Engineer: What is the target?

Analyst: The glycine cleavage system H protein from Chloroflexota, or possibly one domain of it. The site spans strands, loops and a short helical stretch, mixing acidic and hydrophobic side chains.

Engineer: Here is the target sequence: MSQNEIRYSKEHEWVKSTEEGLVLIGVTKFAQEQMGDVVYVEIDDVGTSCDQFAKVGEIESVKAVSDLYTPIGGEIVEINQELINNPELVNNDPLNEGWMLKIKVLDIQEINNLMTEEEYNKYIQQL

And the starting nanobody: QVQLQESGGGLVQPGGSLRLSCAASGTGSSLLNAGWYRQAPGKERELVASIAGSGYIAYAESVEGRFTISRDNVKNTLYLQMNSLKPEDTAMYYCRDYKTKSWGQGTQVTVSS

In silico complex, binder last:
């Protein structure tokens, strides 16, 4: 995965490389618009291993509790601690300060199951 | 151990007001990130209002404009001012502290026409 390349899942999560073998994960602008105001985020503990598309957390908003699924498998190595006191960052800055977890990737080939930005934009236009 | 105790519920006529309080005690409780939830008989518990450590406040659409959440950090107490109450607001109301993932035992609000 090249630096700054973002890939997207059908569940409206994004993945972006940050360092060698490490990726950040969050929800898209489309997703946070659909959720409404986020009030609480819970992510599985650091050290947890997860498969691609597995549930790794929950996002509670004024409308509902939604599951968070990882777009890529690996080990959770960091959780965004800023979301504890500032859950609204998911709404206000979903692609940057609103990131949710960092994963050490096990199999980079899994990105081939994800959408490019162009594919994702077409996908959400058809919803 | 964290203890959350709600109070201020009761029976009120439609259009009336109540003020709920949630007092936190015990190690680690702060109500810095906290919310009010409610559960009517036969229904799932739902978020009513929340306040984040940042000061950000969110309301369920059904209560916006009628309910006001606030917090007193000195007293370690969360409040819910409920105005213009409707029979639909009848429920057990619960306080939640997000940091400790703790719930209170609840206080009953009954709005009777």
């Amino acid at each position: 995965m090249s630096q700054n390349e973002i890939r997207y899942s059908k569940e409206h999560e994004w993945v972006k490389s940050t360092e060698e073998g490490l990726v950040l994960i969050g929800v898209t602008k489309f997703a946070q618009e659909q959720m409404g105001d986020v009030v609480y985020v819970e992510i599985d503990d650091v050290g947890t291993s997860c498969d691609q598309f597995a549930k790794v957390g929950e996002i509670e908003s004024v409308k509902a509790v939604s599951d968070l699924y990882t777009p890529i498998g690996g080990e959770i190595v960091e959780i965004n601690q800023e979301l504890i006191n500032n859950p609204e960052l998911v709404n206000n800055d979903p692609l940057n300060e609103g990131w949710m977890l960092k994963i050490k990737v096990l199999d980079i080939q899994e990105i081939n199951n994800l959408m490019t930005e162009e594919e994702y934009n077409k996908y959400i236009q058809q919803l | 151990q964290v203890q959350l105790q709600e109070s201020g519920g009761g029976l009120v006529q439609p259009g009336g007001s109540l003020r709920l309080s949630c007092a936190a005690s015990g190690t680690g409780s702060s109500l810095l990130n906290a919310g009010w939830y409610r559960q009517a008989p036969g229904k799932e518990r739902e978020l009513v209002a929340s306040i984040a450590g940042s000061g950000y406040i969110a309301y369920a659409e059904s209560v916006e404009g009628r309910f006001t959440i606030s917090r007193d950090n000195v007293k370690n107490t969360l409040y819910l001012q409920m105005n213009s109450l409707k029979p639909e607001d009848t429920a057990m109301y619960y306080c939640r502290d997000y940091k400790t993932k703790s719930w209170g035992q609840g206080t009953q609000v009954t709005v009777s026409s």

Analyst: Numbering is sequential along each chain, with no antibody scheme. All structures and outcomes here are computed, not measured.

Engineer: Does changing the binder's Asn33 to Ala in CDR1, with Gly53 to Ser and Ser54 to Asn in CDR2, improve binding?

Analyst: No, predicted binding falls sharply. Ala33 cannot make Asn33's hydrogen bonds to the target's Asn85 and Ile84 backbone. Ser53 adds bonds to target Asn85 and Asn86, while Asn54 keeps the bond to Glu88 but loses the backbone bond to Asn85. No single substitution can be blamed.

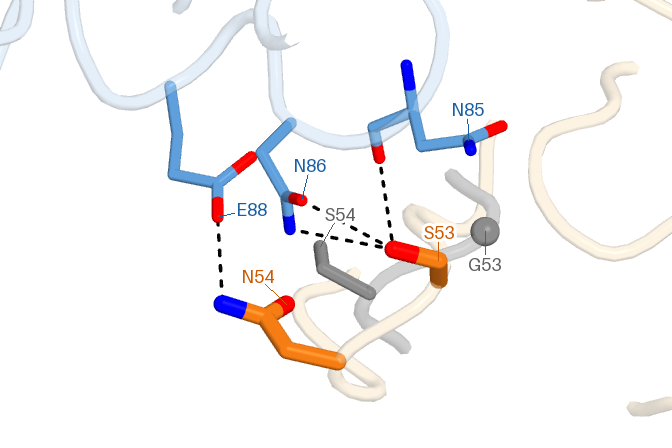
Gly53 to Ser and Ser54 to Asn near target Asn85, Asn86 and Glu88, with old side chains gray, new ones orange and target residues blue. The close-ups each come from a single predicted structure, whose polar contacts are dashed; the text goes by what most predictions agree on, which may be fewer bonds.

Engineer: Is Tyr59 to Gln, in CDR2, a downgrade from the baseline, our best design so far?

Analyst: Yes, a predicted downgrade. Tyr59 only grazes the target's Val62, and Gln makes no lasting contact. Contacts shift elsewhere, including lost packing by the binder's framework residues Tyr37 and Leu47, so the ring may support the binding surface indirectly.

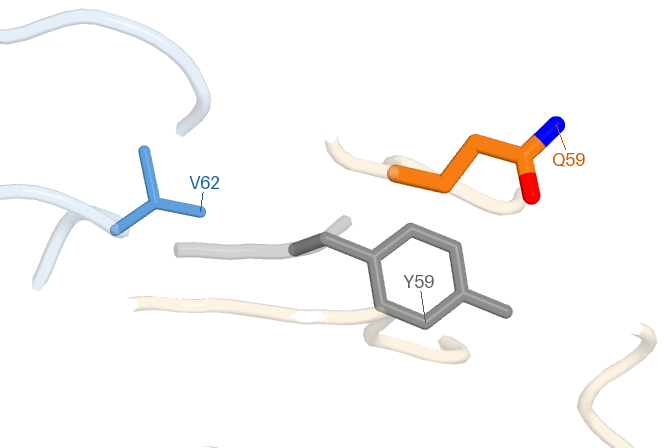
Tyr59 to Gln near target Val62.

Engineer: What affinity change is expected from Ser54 to Gln, Tyr59 to Glu and, in CDR3, Tyr98 to Glu?

Analyst: A large predicted decrease, with no reliable docking arrangement. In the baseline, Ser54 bonds to the target's Asn85 and Glu88, and Tyr98 rests on its Tyr40. Trading two rings for negative charges near an acidic surface could be responsible.

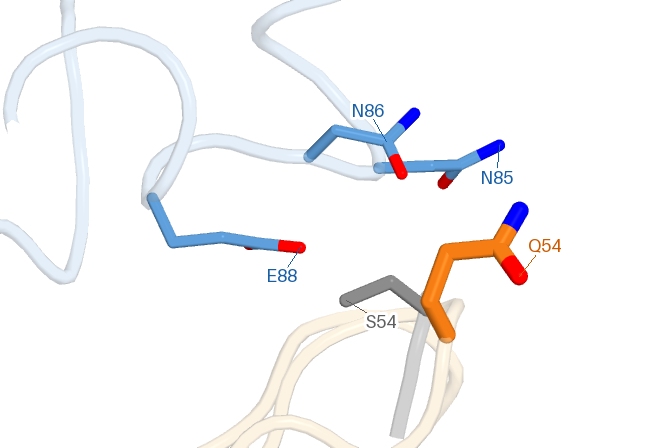
Ser54 to Gln, laid onto the earlier design's pose, with target Asn85, Asn86 and Glu88.

Engineer: Would Asn33 to Ser, Gly53 to Arg and CDR3's Arg96 to Ala be a step backward?

Analyst: Yes, modelled binding worsens greatly, and the binder's placement is uncertain. The original residues bond to the target's Ile84 and Asn85 and form a salt bridge with its Glu60. I cannot separate the three effects.

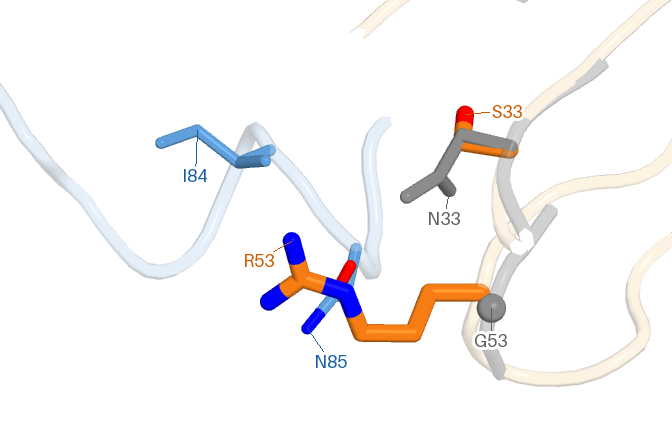
Asn33 to Ser and Gly53 to Arg, laid onto the earlier design's pose, with target Ile84 and Asn85.

Engineer: Does Tyr56 to Arg, in CDR2, make it bind better?

Analyst: Yes, predicted binding goes up, and this becomes the baseline. Tyr56 hydrogen-bonds to the target's Asp37 and lies against Glu88. Arg keeps the packing, forms a salt bridge with Asp37 and bonds to the Val38 backbone. A long, positive side chain plausibly suits this spot between two acids. The binder's Asn33 also trades its bond to target Asn85 for one to the Val39 backbone.

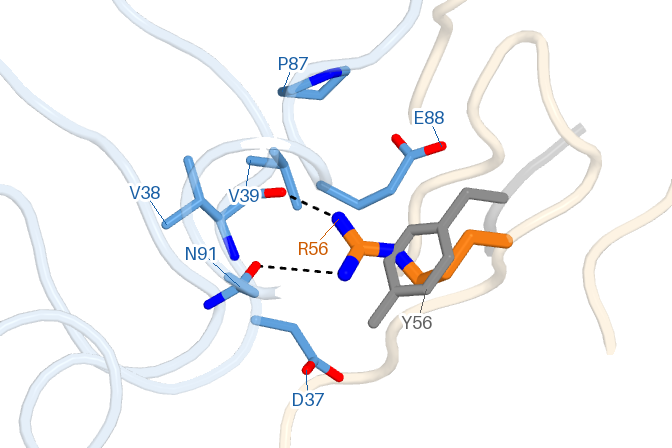
Tyr56 to Arg among target Asp37, Val38, Glu88 and their neighbours.

Engineer: Should Lys99 to Pro, in CDR3, be considered a downgrade?

Analyst: No, it is predicted to be a lateral move, so Lys stays. Both lean on the target's Ile84, suggesting this contact needs hydrocarbon more than charge.

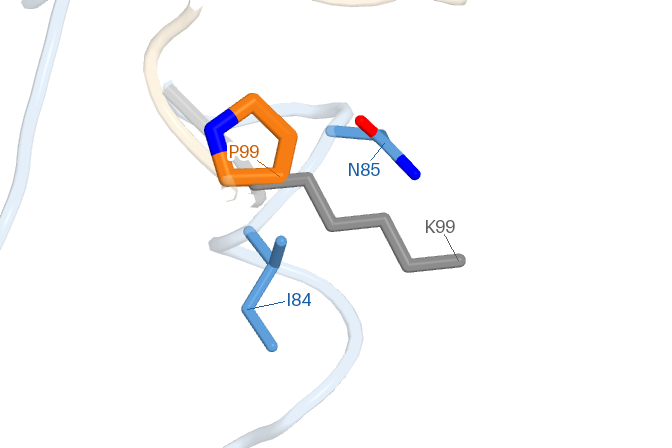
Lys99 to Pro beside target Ile84 and Asn85.

Engineer: With Arg56 in place, what is the expected affinity change for Tyr59 to Gln?

Analyst: A large computed decrease. Gln again gives up the faint touch on target Val62, and the binder's Asn33 loses its bond to the Val39 backbone. So small a direct contact hardly explains the drop, which again suggests a supporting role.

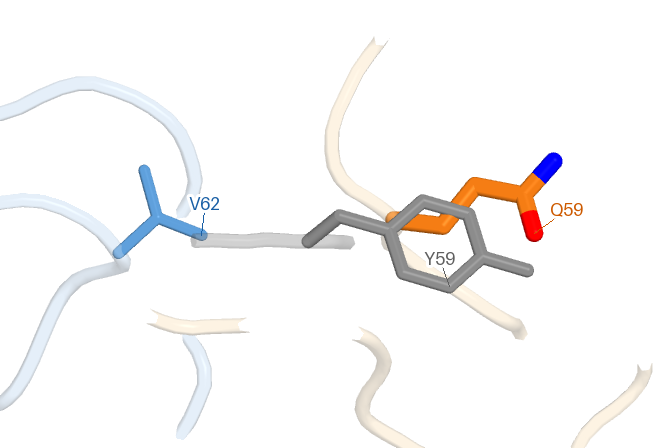
Tyr59 to Gln, with target Val62.

Engineer: Would Arg56 to Ser set the binder back?

Analyst: Yes, predicted binding worsens. Ser still touches the target's Glu88 but loses the Asp37 salt bridge and the Val38 backbone bond, presumably for lack of charge and reach.

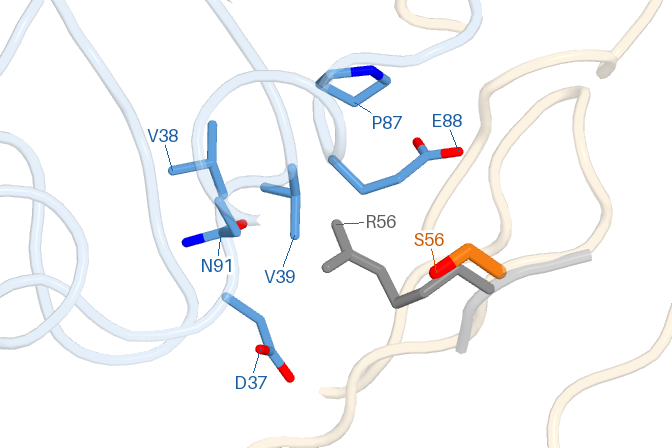
Arg56 to Ser near target Asp37, Val38 and Glu88.

Engineer: Does Ala52 to Ser, in CDR2, help binding?

Analyst: Yes, modelled binding rises, and Ser52 joins the baseline. Ala only brushes the target's Asn85, Pro87 and Glu88. Ser hydrogen-bonds to Glu88, apparently gaining a polar partner for very little added bulk.

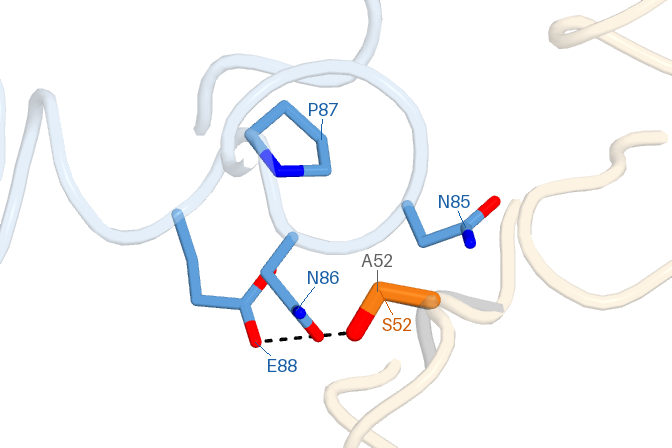
Ala52 to Ser beside target Asn85, Asn86, Pro87 and Glu88.

Engineer: Is Ser54 to Lys a downgrade?

Analyst: No, essentially level in the predictions, and Ser stays. Lys keeps the backbone bond to target Asn86 and packs against that residue, perhaps offsetting the lost bond to Glu88. The salt bridge from binder Arg96 to target Glu60 also disappears, without evident cost.

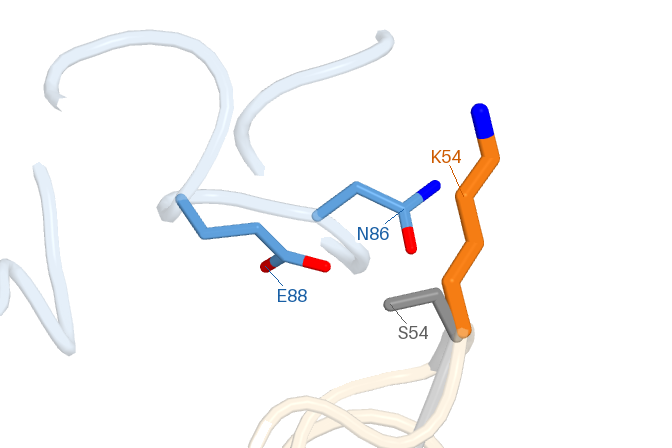
Ser54 to Lys near target Asn86 and Glu88.

Engineer: How should affinity respond to Asn33 to Ala, Gly53 to Ser and Tyr98 to Arg?

Analyst: A steep decrease is predicted, with no trustworthy bound arrangement. In the baseline, Asn33 bridges the target's Val39 and Ile84 backbones, Gly53 bonds to Asn85, and Tyr98 covers Val39 and Tyr40. Ala cannot supply that bridge and Arg lacks the ring, though neither is isolated here.

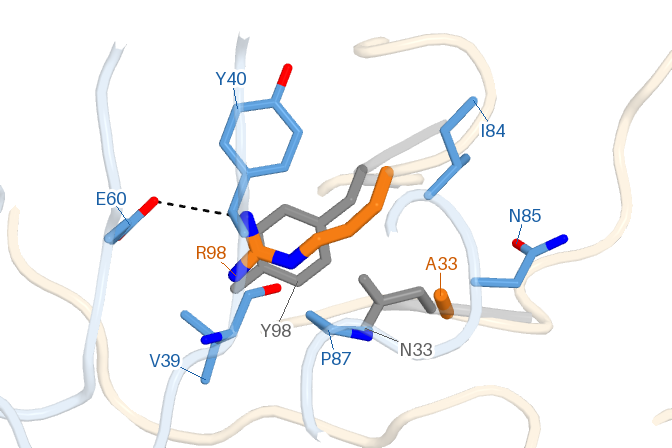
Tyr98 to Arg and Asn33 to Ala, with target residues including Val39, Tyr40 and Ile84.

Engineer: Would Ser52 to Ala, Ser54 to Asn and Arg56 to Tyr be a step backward?

Analyst: Yes, a big one in the predictions. Asn54 hydrogen-bonds to the target's Asn85, Asn86 and Glu88, but Ala52 loses its Glu88 bond, and Tyr56 gives up the Asp37 salt bridge and Val38 bond. Undoing two earlier gains probably outweighs whatever Asn54 offers.

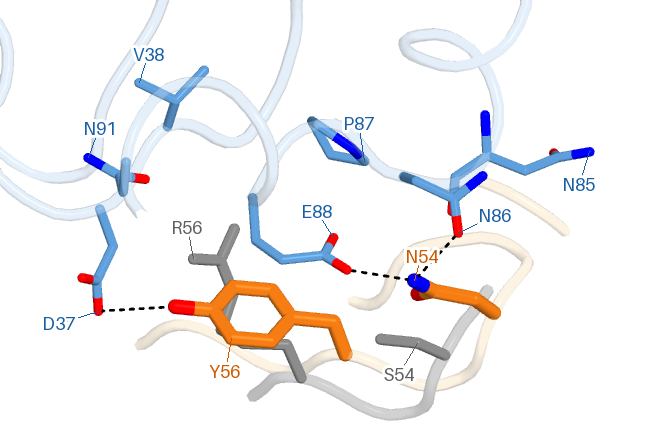
Arg56 to Tyr and Ser54 to Asn, with target residues including Asp37, Asn86 and Glu88.

Engineer: Does Ala58 to Tyr, in CDR2, strengthen binding?

Analyst: No, it is predicted to bind much worse. Ala sits against the target's Asp37, and Tyr reaches Val62 as well. However, the binder's Leu32 and Asn33 lose their packing on target Asn85, and Asn33 its Val39 bond. The ring may nudge the binder out of position.

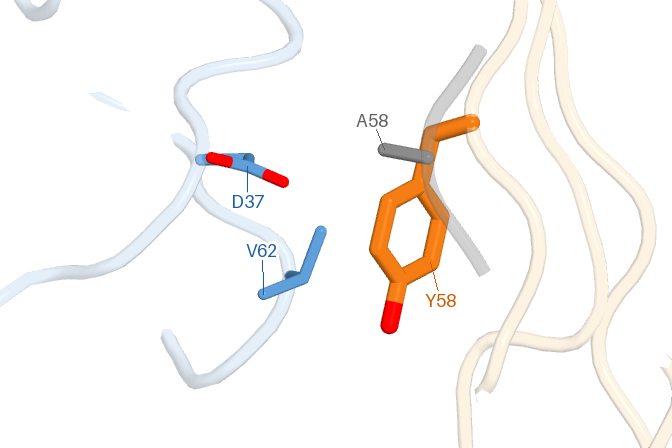
Ala58 to Tyr by target Asp37 and Val62.

Engineer: Should we count Ser52 to Leu as a downgrade?

Analyst: Yes, a large predicted one. Leu presses on the target's Pro87 and Glu88 but cannot hydrogen-bond to the acid. Binder Asn33 also loses its hold on target Val39 and Pro87, which suggests crowding.

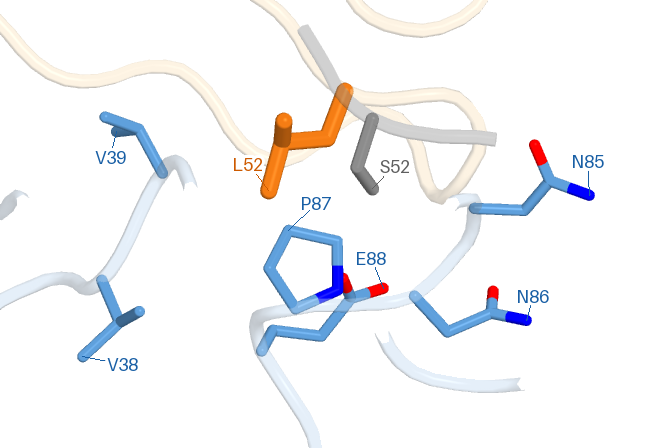
Ser52 to Leu near target Pro87, Glu88 and their neighbours.

Engineer: What affinity change is expected for Asn33 to His?

Analyst: None to speak of is predicted, so Asn stays. His keeps both bonds to the target's Val39 and Ile84 backbones and the packing on Asn85 and Pro87. Its ring nitrogens seem able to stand in for the amide.

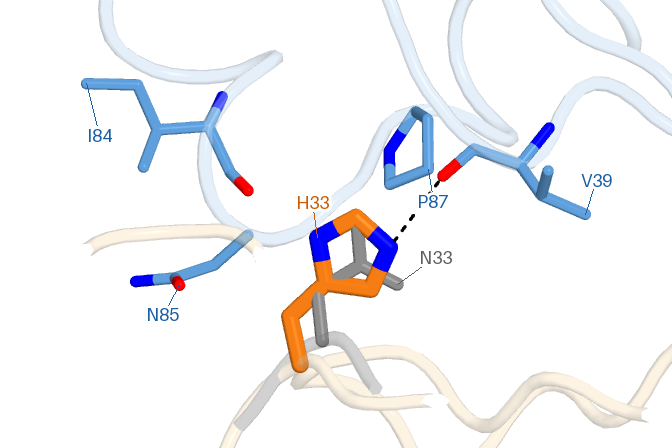
Asn33 to His among target Val39, Ile84, Asn85 and Pro87.

Engineer: Would Leu32 to Ala in CDR1, with Gly53 to Glu and Ile57 to Lys in CDR2, be a step backward?

Analyst: No, a predicted step forward, and all three enter the baseline. Ala32 touches the target's Asn85 as Leu did. Glu53 keeps the backbone bond to Asn85, packs against it and adds a hydrogen bond to Asn86. Lys57 just reaches target Asp37, where Ile had no stable contact. The gain belongs to the set, and comes despite binder Arg96 losing its salt bridge.

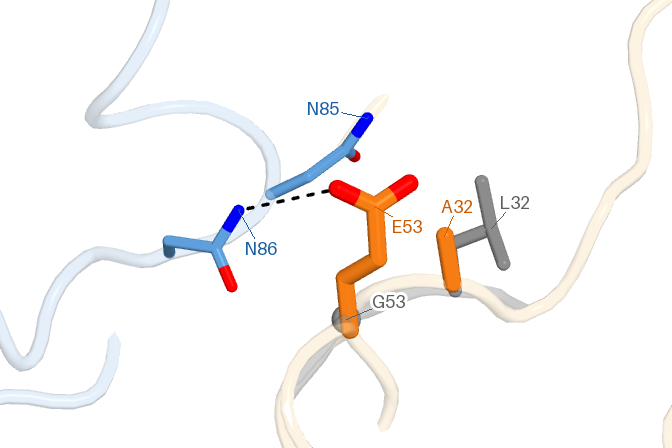
Gly53 to Glu and Leu32 to Ala beside target Asn85 and Asn86.

Engineer: Does Ser54 to Tyr improve binding?

Analyst: No, computed binding drops steeply. Ser's bonds to the target's Asn86 and Glu88 vanish, and Tyr instead lies against Met115 and Glu119, outside the site. That implies a shifted binder. Since Lys is tolerated here, the broad, rigid ring is a likelier cause than length.

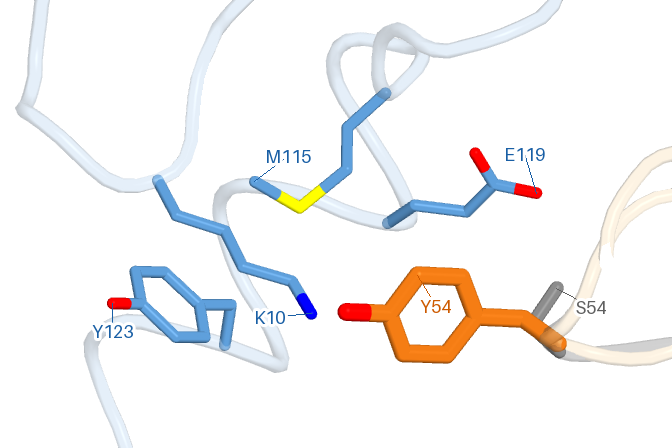
Ser54 to Tyr, with the old binder laid onto the new pose, near target Lys10, Met115, Glu119 and Tyr123.

Engineer: Which design comes out best overall?

Analyst: The one carrying Leu32 to Ala, Ala52 to Ser, Gly53 to Glu, Tyr56 to Arg and Ile57 to Lys. Its predicted binding is far better than the start's, with a confidently modelled interface.

Its sequence is: QVQLQESGGGLVQPGGSLRLSCAASGTGSSLANAGWYRQAPGKERELVASISESGRKAYAESVEGRFTISRDNVKNTLYLQMNSLKPEDTAMYYCRDYKTKSWGQGTQVTVSS

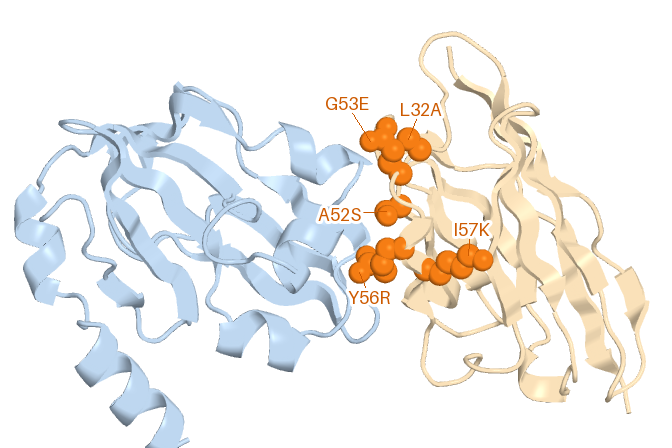
The whole final complex, with the target pale blue, the binder pale orange and side chains that differ from the start as orange spheres.

Engineer: So what does this target want from a binder?

Analyst: The predictions favor well-fitted partners for its acids and exposed backbone. On the binder, that means Arg56 for target Asp37 and Val38, a small hydroxyl at 52 for Glu88, and Asn or His at 33 for the Val39 and Ile84 backbones. Ser or Lys serves at 54, and Ala32, Glu53 and Lys57 are favored as a group.

The best design also keeps binder Leu47 and Tyr98 over target Val39, Tyr37 on Glu60, and Lys101 paired with Glu42, though none is tested alone. The predictions argue against Leu at 52, Tyr at 54 or 58, shortening Arg56 to Ser, and replacing Tyr59 with Gln. Added bulk that makes new contacts can cost others across the interface.